# A nanobody against a nucleotidyltransferase domain

The target is a nucleotidyltransferase domain-containing protein from the Terrabacteria group of bacteria, possibly a single domain of a longer chain.

Target sequence: MGPVLTPAIDALPDAMDRLIAAFDPIRIVMFGSHARGDARPDSDLDLLVVVPRMPDKRELAAAMLRSLRGIPANIEVIPTDPAEIARRGDMPGDVLRAALREGRTVYERSR

Starting nanobody: QVQLQESGGGLVQAGGSLRLSCAASGNISGIYLMGWYRQAPGKEREFVAAIFSSGFILYADSVKGRFTISRDNAKNTVYLQMNSLKPEDTAVYYCASNGRKYWGQGTQVTVSS

Structure prediction before any mutation:
């Protein structure tokens, strides 16, 4: 039997707790196969994490991945902010558009 | 701190129904997720269902189609309607908030054949 992984759907609350505590996001959107309902047991958990302001996307993505270290699931994280959504959120072929149209919001900050 | 109080457990025959309730109190403004876990004797606690503050709902495969989670925001209460109960649903059911951060004391559900 290979390495033991927590099913992605059981890992989602743990991932959300860590992301919310560390980055105070506006919104978290689950997209990809889990949002479509066609996930396999080894499918990635794909998360779009909307923060208020994102000065450096690469550095923020790395920080988010570090915060998820130790969760026994395959998790991919894409940070974004309202300015990027305004620029790219409706561009055909862009992963951001796909995530926003096809994804399922799992967290949204109260005002 | 958040306090969670479960109710509605009991003994029911296979094929029957039960409705569990979980009332949240204390500093509830930070709750983004409420849900249910269960633990049968000799087994690990397993996820059953969750409802997110956004309205998104998740179910474990073993209960999908039989169990329904819902919430009443005015009462800060979530419910688990359990239909078509089976002996393997026998467990202590725990309410939890924000994943595994806050727990209730549990309520026993026993399904007899």
């Amino acid at each position: 039997m290979g390495p033991v992984l927590t099913p992605a759907i059981d890992a989602l609350p743990d991932a959300m707790d860590r992301l919310i505590a560390a980055f105070d996001p506006i919104r978290i959107v689950m997209f990809g196969s889990h949002a479509r309902g066609d996930a396999r047991p080894d499918s990635d958990l794909d998360l779009l994490v909307v923060v208020p302001r994102m000065p450096d996307k690469r550095e923020l993505a790395a920080a988010m991945l570090r915060s998820l270290r130790g969760i026994p699931a395959n998790i991919e994280v894409i940070p974004t902010d309202p300015a990027e959504i305004a620029r790219r959120g409706d561009m055909p072929g862009d992963v951001l558009r796909a995530a926003l149209r096809e994804g399922r919001t799992v967290y949204e900050r109260s005002r | 701190q958040v306090q969670l109080q479960e109710s509605g457990g009991g003994l029911v025959q296979a094929g029957g129904s039960l409705r569990l309730s979980c009332a949240a109190s204390g500093n509830i403004s930070g709750i983004y997720l409420m849900g249910w876990y269960r633990q049968a004797p000799g087994k690990e606690r397993e996820f059953v269902a969750a409802i997110f503050s956004s309205g998104f709902i998740l179910y474990a495969d073993s209960v999908k189609g039989r169990f329904t989670i819902s919430r009443d925001n005015a009462k800060n209460t979530v419910y688990l309607q359990m239909n078509s109960l089976k002996p393997e649903d026998t467990a202590v059911y725990y309410c939890a908030s924000n994943g595994r951060k806050y727990w209730g004391q549990g309520t026993q559900v026993t399904v007899s054949s």

The site pairs a helical stretch, Ile9 to Ala21, with a strand, Arg104 to Glu108. Numbering is sequential along each chain, with no antibody scheme applied. All structures and outcomes here are computed predictions that no experiment has checked.

At the start, the nanobody's CDR1 sets Tyr32 against the target's Met16, Asp17, Ile20 and Tyr107, with hydrogen bonds to Asp17, and Leu33 against Pro13. In CDR2, Phe52, Ser54 and Phe56 reach the strand, while Leu58 rests on the target's Ile9. Mutations are always in the nanobody, and each trial is made from, and compared with, the best design so far.

## The loops across the helix and strand

Trial 1 changes Ser54 to Thr, Leu58 to Ile and Lys101 to Arg, and the design ranks better. Thr54 keeps serine's hydrogen bond to the backbone of the target's Thr105 and extends its packing to Val106 and Tyr107. Ile58 covers Leu12 and Pro13 as well as Ile9, and Arg101 forms a salt bridge with Asp17, which the lysine only grazed.

The nanobody also settles a little differently, bringing its Leu33, Phe47 and Arg100 against the target's Met16, Asp10 and Asp14, respectively. Any of these changes could help, and this trial cannot separate them. All three mutations carry forward.

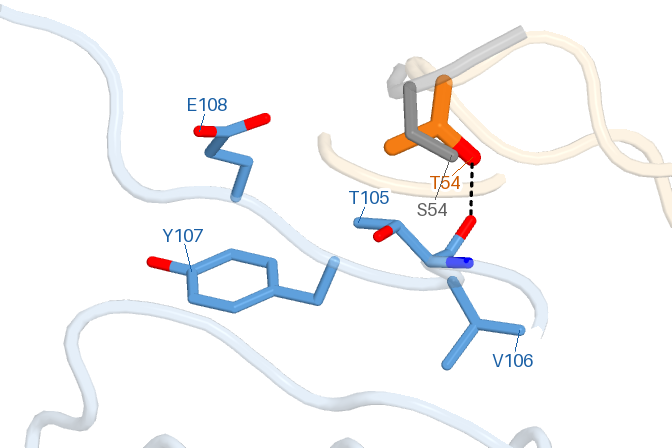
Ser54 to Thr beside the target's Thr105, Val106 and Tyr107, with the old side chain gray, the new one orange and target residues blue. Only one of the repeated predictions is pictured each time, with dashes for its possible hydrogen bonds; the description keeps to bonds found in a majority of the models.

Trial 2, Gly99 to Arg in CDR3, ranks far worse. The glycine lies just within reach of the target's Pro13, Asp14 and Asp17, and with arginine there the model cannot place the nanobody reliably. A positive charge might seem suited to those aspartates, but there may be too little room for so long a side chain.

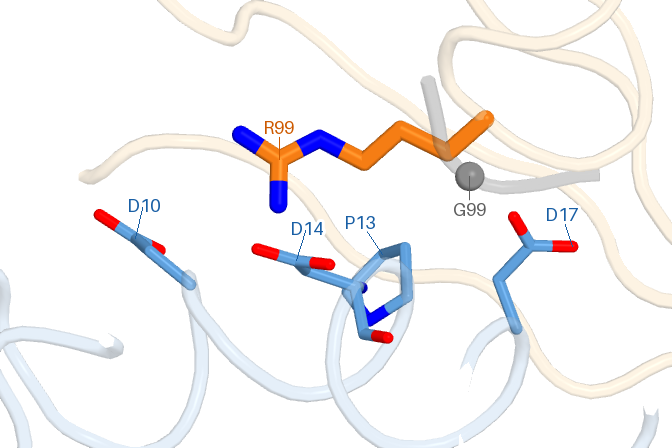
Gly99 to Arg, with the target's Pro13, Asp14 and Asp17.

Trial 3 combines Leu33 to Gln, Thr54 to Val and Ile58 to Phe. It ranks far worse, with no dependable complex to inspect. Glutamine brings a polar amide to the target's nonpolar Pro13 and Met16, valine lacks the hydroxyl that can bond to the Thr105 backbone, and phenylalanine adds bulk near Ile9 and Leu12. Any of them could be responsible.

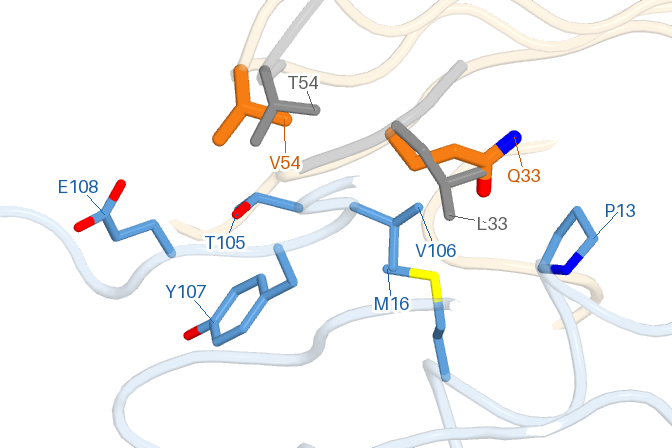
Thr54 to Val and Leu33 to Gln, with the target's Pro13, Met16 and Thr105 to Glu108.

## The aromatic residues of CDR1 and CDR2

In trial 4, Tyr32 to His, Phe52 to Tyr and Phe56 to Leu together rank far worse, and the binding arrangement becomes uncertain. The original rings cover much of the site: Tyr32 on the target's Met16, Ile20 and Tyr107, Phe52 on Leu12, Met16 and Val106, and Phe56 on Met30, Arg104 and Val106. With all of them altered, no single one can be blamed from this trial.

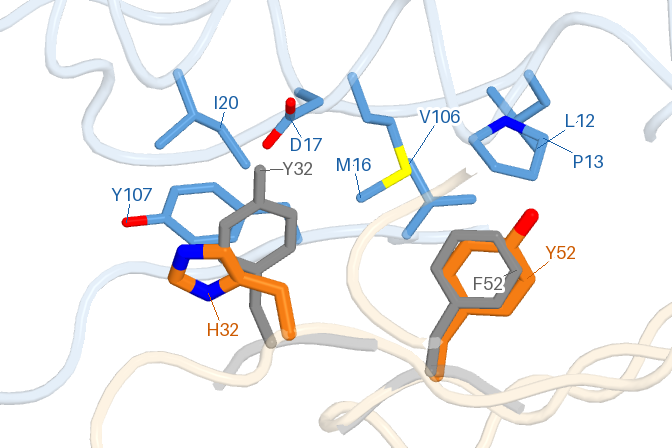
Tyr32 to His and Phe52 to Tyr, with the target's Leu12, Met16, Asp17, Ile20, Val106 and Tyr107.

Trial 5 changes only Phe56 to Val, which ranks better and is kept. Valine still lies against the target's Arg104 and Val106 but no longer reaches Met30, so that contact appears dispensable. No new contact explains the gain. Perhaps a compact, beta-branched residue fits against the strand more easily than a ring.

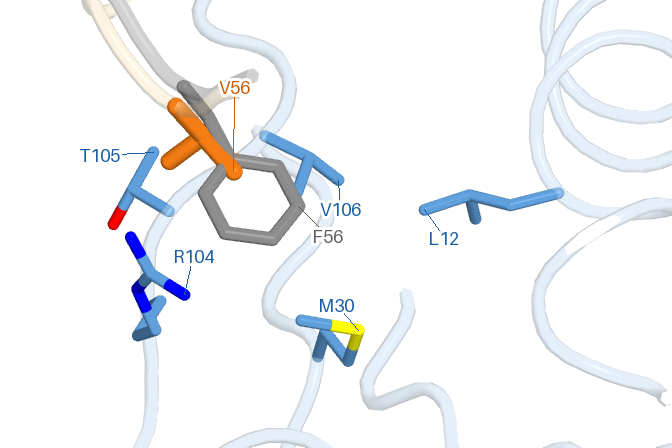
Phe56 to Val, near the target's Met30, Arg104 and Val106.

Tyr32 to His, alone in trial 6, ranks worse. Histidine stays in touch with the target's Ile20 and Tyr107 but loses both the Met16 contact and the hydrogen bond to Asp17. The smaller ring seems to do only part of tyrosine's job, which combines nonpolar packing with a polar link to the helix.

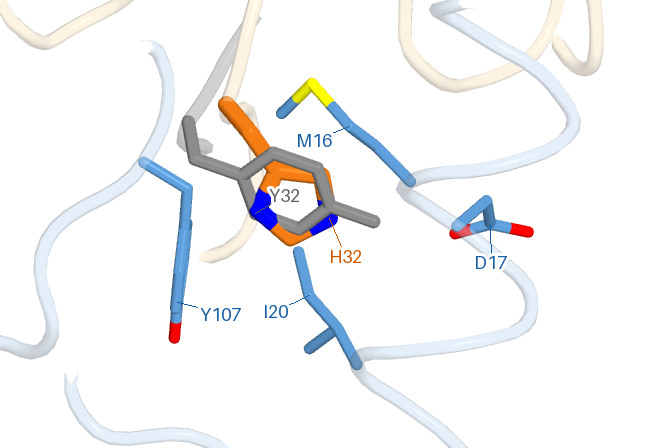
Tyr32 to His, with the target's Met16, Asp17, Ile20 and Tyr107.

## CDR3 beside the helix

Trial 7 takes Asn98 to Thr, and the result ranks far worse. Either residue only brushes the target's Asp17, so the direct contacts do not explain the drop. Elsewhere, the nanobody's Leu33 leaves Met16 and its Arg100 leaves Asp14. Asparagine may help set the shape of CDR3 in a way that branched threonine cannot.

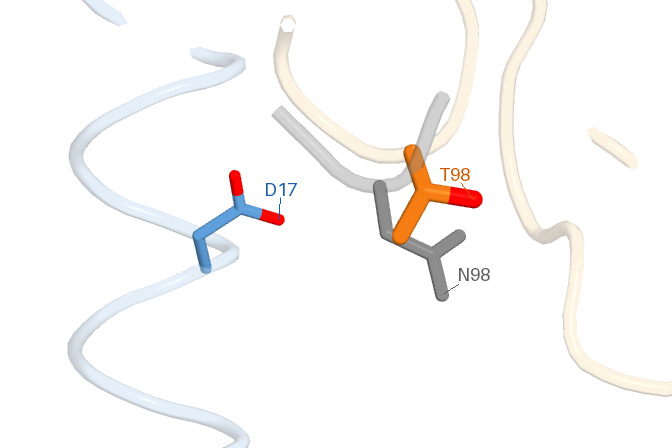
Asn98 to Thr, beside the target's Asp17.

With Gly99 to Phe, trial 8 ranks worse. The ring presses against the target's Pro13, Asp14 and Asp17, which glycine scarcely reached, but the Leu33 contact with Met16 and the Arg100 contact with Asp14 again disappear. Added contact is not necessarily useful, especially between a nonpolar ring and carboxylates. Taken with the arginine result, this suggests the loop needs glycine's small size or backbone freedom.

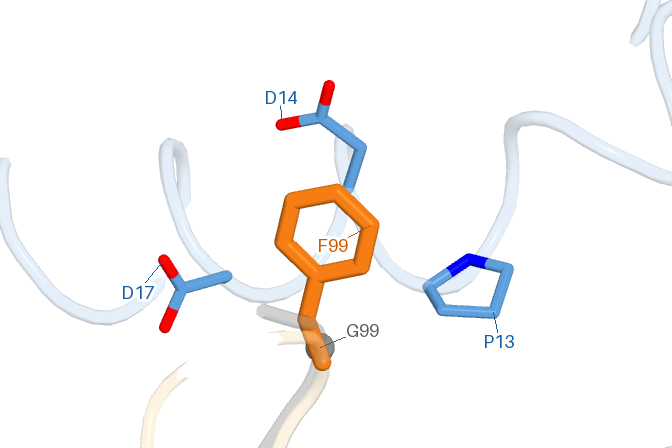
Gly99 to Phe, with the target's Pro13, Asp14 and Asp17.

## The nonpolar surface and its edges

Trial 9, Tyr32 to Arg, ranks far worse. Arginine could in principle pair with the target's Asp17, but it retains only the Ile20 contact, giving up Met16, Tyr107 and the hydrogen bond. The nanobody moves: its Phe47 trades Pro13 for Ile9, Leu33 leaves Met16, and Ile58 leaves Leu12. A new salt bridge from Arg100 to the target's Asp10 does not make up the difference, suggesting that charge pairing is a poor substitute for this packing.

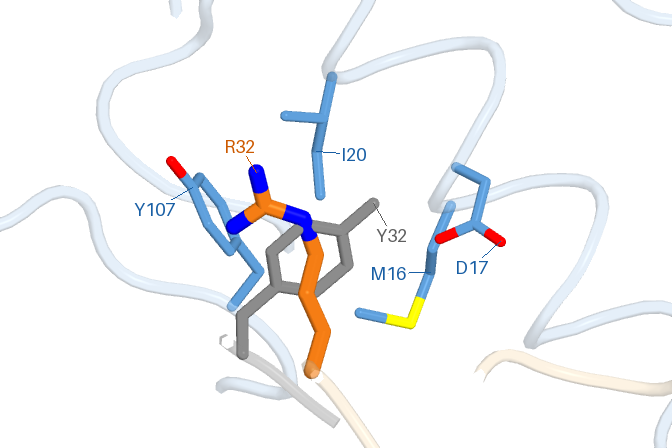
Tyr32 to Arg, with the target's Met16, Asp17, Ile20 and Tyr107.

Changing Ile58 to Thr in trial 10 ranks far worse and yields no trustworthy model of the complex. Isoleucine lies on an entirely nonpolar patch made by the target's Ile9, Leu12 and Pro13. Threonine keeps the branching but is shorter and carries a hydroxyl, so it probably covers the patch poorly.

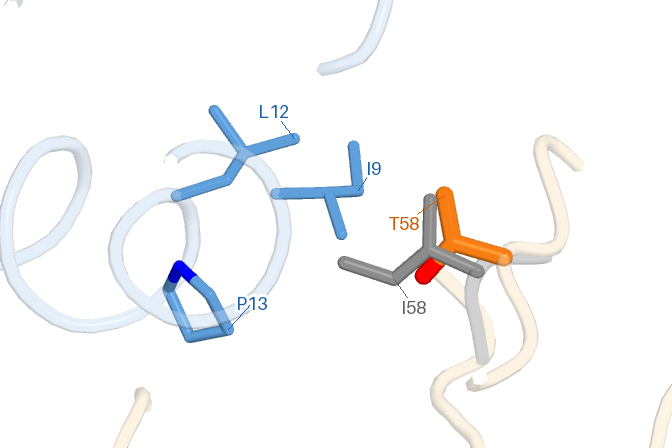
Ile58 to Thr, with the target's Ile9, Leu12 and Pro13.

Trial 11 makes the mutations Tyr32 to Lys, Phe52 to Leu and Tyr59 to Val. The design ranks far worse, and its position on the target is unresolved. Tyr59 had only marginal contact with the target's Ile9 and Asp10, whereas the other mutations remove the rings that meet Met16. Losing those rings is the likelier cause, though this trial does not isolate it.

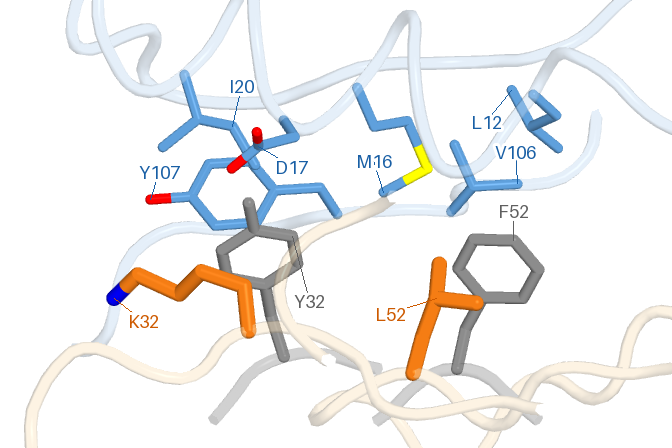
Tyr32 to Lys and Phe52 to Leu, with the target's Leu12, Met16, Asp17, Ile20, Val106 and Tyr107.

Trial 12 brings together Tyr32 to His, Thr54 to Leu and Val56 to Thr, and ranks far worse, without a credible docked structure. Histidine was already a handicap alone. In addition, Leu54 has no hydroxyl to offer the target's Thr105 backbone, and Thr56 puts a polar group near Val106. These changes may deepen the loss, but their shares are unknown.

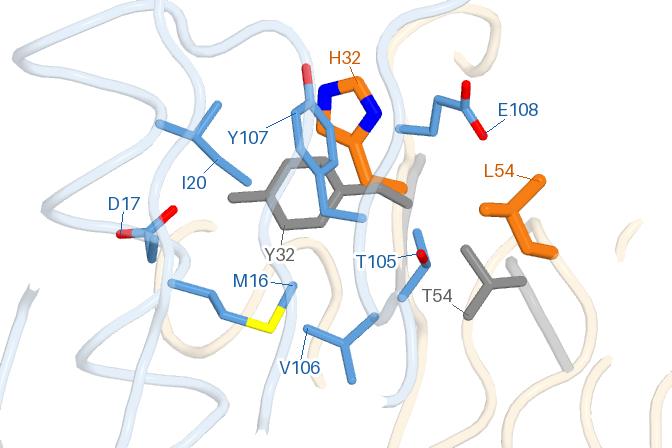
Thr54 to Leu and Tyr32 to His, with the target's Met16, Asp17, Ile20 and Thr105 to Glu108.

Tyr32 to Pro ranks far worse in trial 13, where the model finds no convincing placement. Proline has neither the reach to span the target's Met16, Ile20 and Tyr107 nor a donor for Asp17, and it may also distort CDR1. As with histidine and arginine, the likely problem is the loss of tyrosine's combined roles.

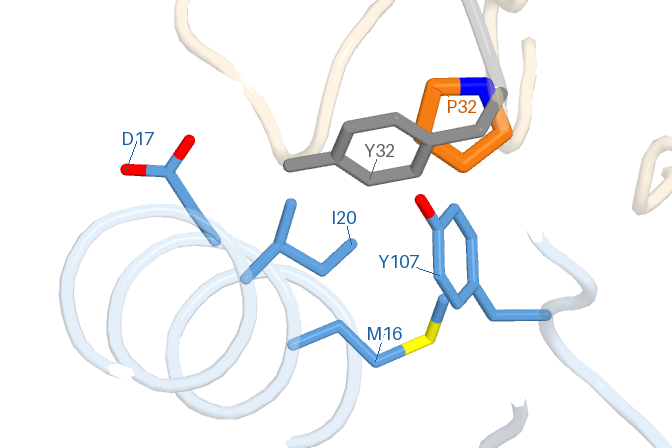
Tyr32 to Pro, with the target's Met16, Asp17, Ile20 and Tyr107.

In trial 14, Phe52 to Trp ranks far worse and leaves the docking in doubt. Phenylalanine sits where helix meets strand, among the target's Leu12, Met16 and Val106. Tryptophan is also aromatic and largely nonpolar, so the space is probably too tight for its larger ring system.

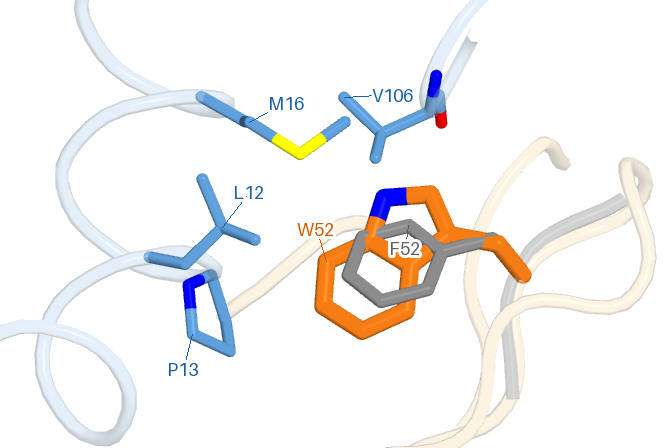
Phe52 to Trp, with the target's Leu12, Pro13, Met16 and Val106.

Trial 15 is Ile58 to Asn, which ranks far worse. No reliable complex emerges, but the side chains of the target's Ile9, Leu12 and Pro13 offer an amide no hydrogen-bond partner. Together with the threonine result, this points to a need for a nonpolar residue here.

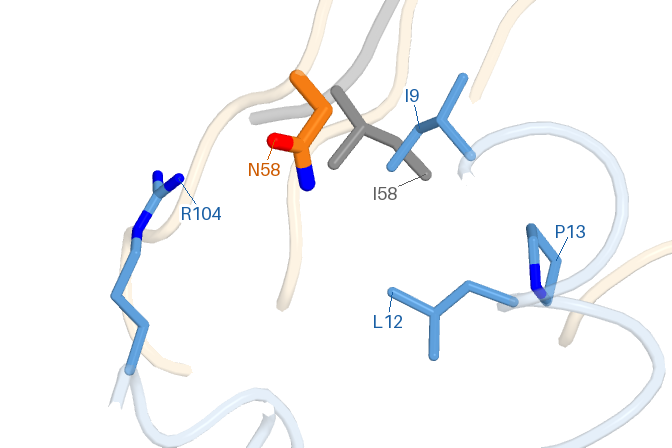
Ile58 to Asn, with the target's Ile9, Leu12, Pro13 and Arg104.

On its own, Phe52 to Tyr ranks far worse in trial 16. The ring still meets the target's Leu12, Met16 and Val106, but the nanobody's Ile58 loses its hold on Leu12 and Pro13. The added hydroxyl may be enough to disturb the neighboring packing, which agrees with tryptophan in suggesting little spare room.

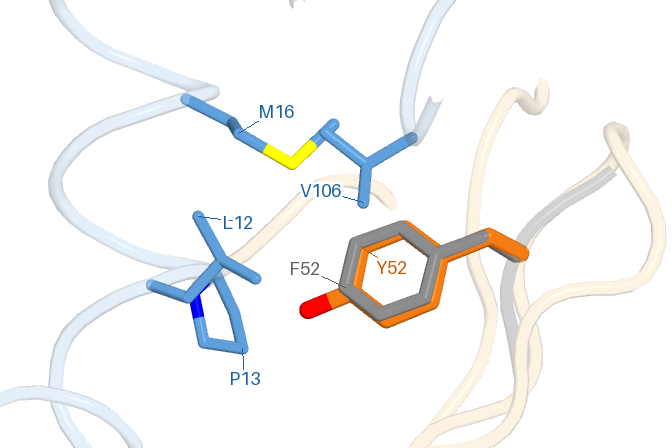
Phe52 to Tyr, with the target's Leu12, Pro13, Met16 and Val106.

## Contacts at Pro13 and Thr105

Trial 17 changes Leu33 to Met, and the design ranks far better. Methionine keeps the contact with the target's Pro13 and gives up the one with Met16. Meanwhile the nanobody's Tyr32 and Arg101 both come to lie against Asp17, adding to their existing polar bonds. A flexible, unbranched side chain may let these neighbors seat more closely, although such modest changes do not fully explain the size of the gain. Met33 carries forward.

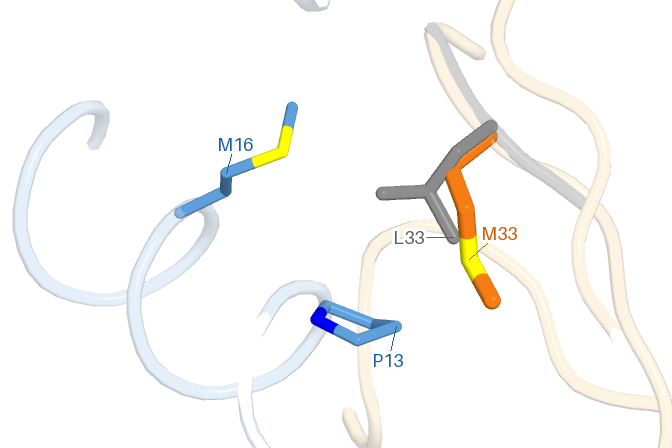
Leu33 to Met, with the target's Pro13 and Met16.

Trial 18 returns Thr54 to Ser, and this ranks far worse. Serine preserves the hydrogen bond to the target's Thr105 backbone and still touches Val106, but the packing against Thr105 and Tyr107 is gone. Threonine's methyl group therefore appears to matter, either by filling space along the strand or by steadying the side chain.

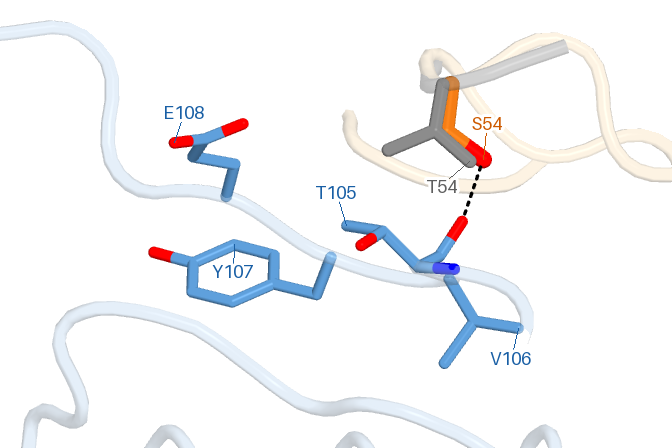
Thr54 to Ser, with the target's Thr105, Val106 and Tyr107.

## What the target wants from a binder

The best design overall comes from trial 17. It ranks far better than the start, and its interface is predicted with confidence. It carries Leu33 to Met, Ser54 to Thr, Phe56 to Val, Leu58 to Ile and Lys101 to Arg.

Final nanobody: QVQLQESGGGLVQAGGSLRLSCAASGNISGIYMMGWYRQAPGKEREFVAAIFSTGVIIYADSVKGRFTISRDNAKNTVYLQMNSLKPEDTAVYYCASNGRRYWGQGTQVTVSS

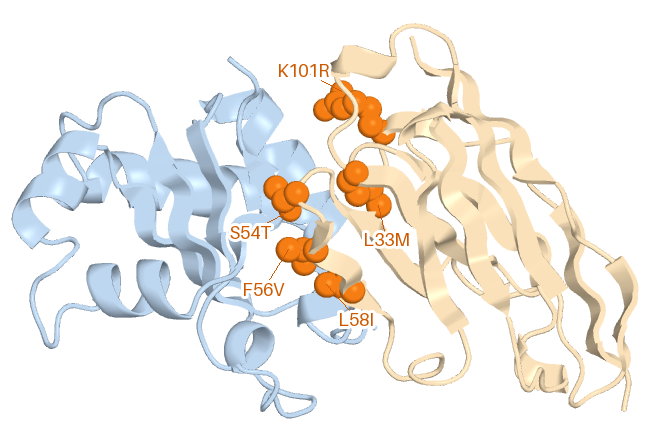
The final complex, with the target pale blue, the nanobody pale orange and side chains that differ from the start as orange spheres.

The predictions favor closely fitted nonpolar packing across the helix and strand, supported by polar links to the target's Asp17 and Thr105 backbone. On the nanobody, Tyr32 covers Met16, Ile20 and Tyr107 while bonding to Asp17, and Phe52 fits among Leu12, Met16 and Val106. No replacement tried at either position does as well.

Along the strand, the predictions prefer threonine at nanobody position 54, offering both a hydroxyl and a methyl, and compact valine over phenylalanine at 56. Along the helix, they prefer nonpolar isoleucine at 58 and flexible methionine at 33, both meeting the target's Pro13. The nanobody's Phe47, Arg100 and Arg101 complete this side at Asp10, Pro13, Asp14 and Asp17, though none is tested alone.

The models argue against enlarging Phe52, making position 58 polar, trimming Thr54 to serine or exchanging Tyr32 for a charged residue. They also favor leaving Asn98 and Gly99 in place, since residues that hardly touch the target can still matter to the predicted fit.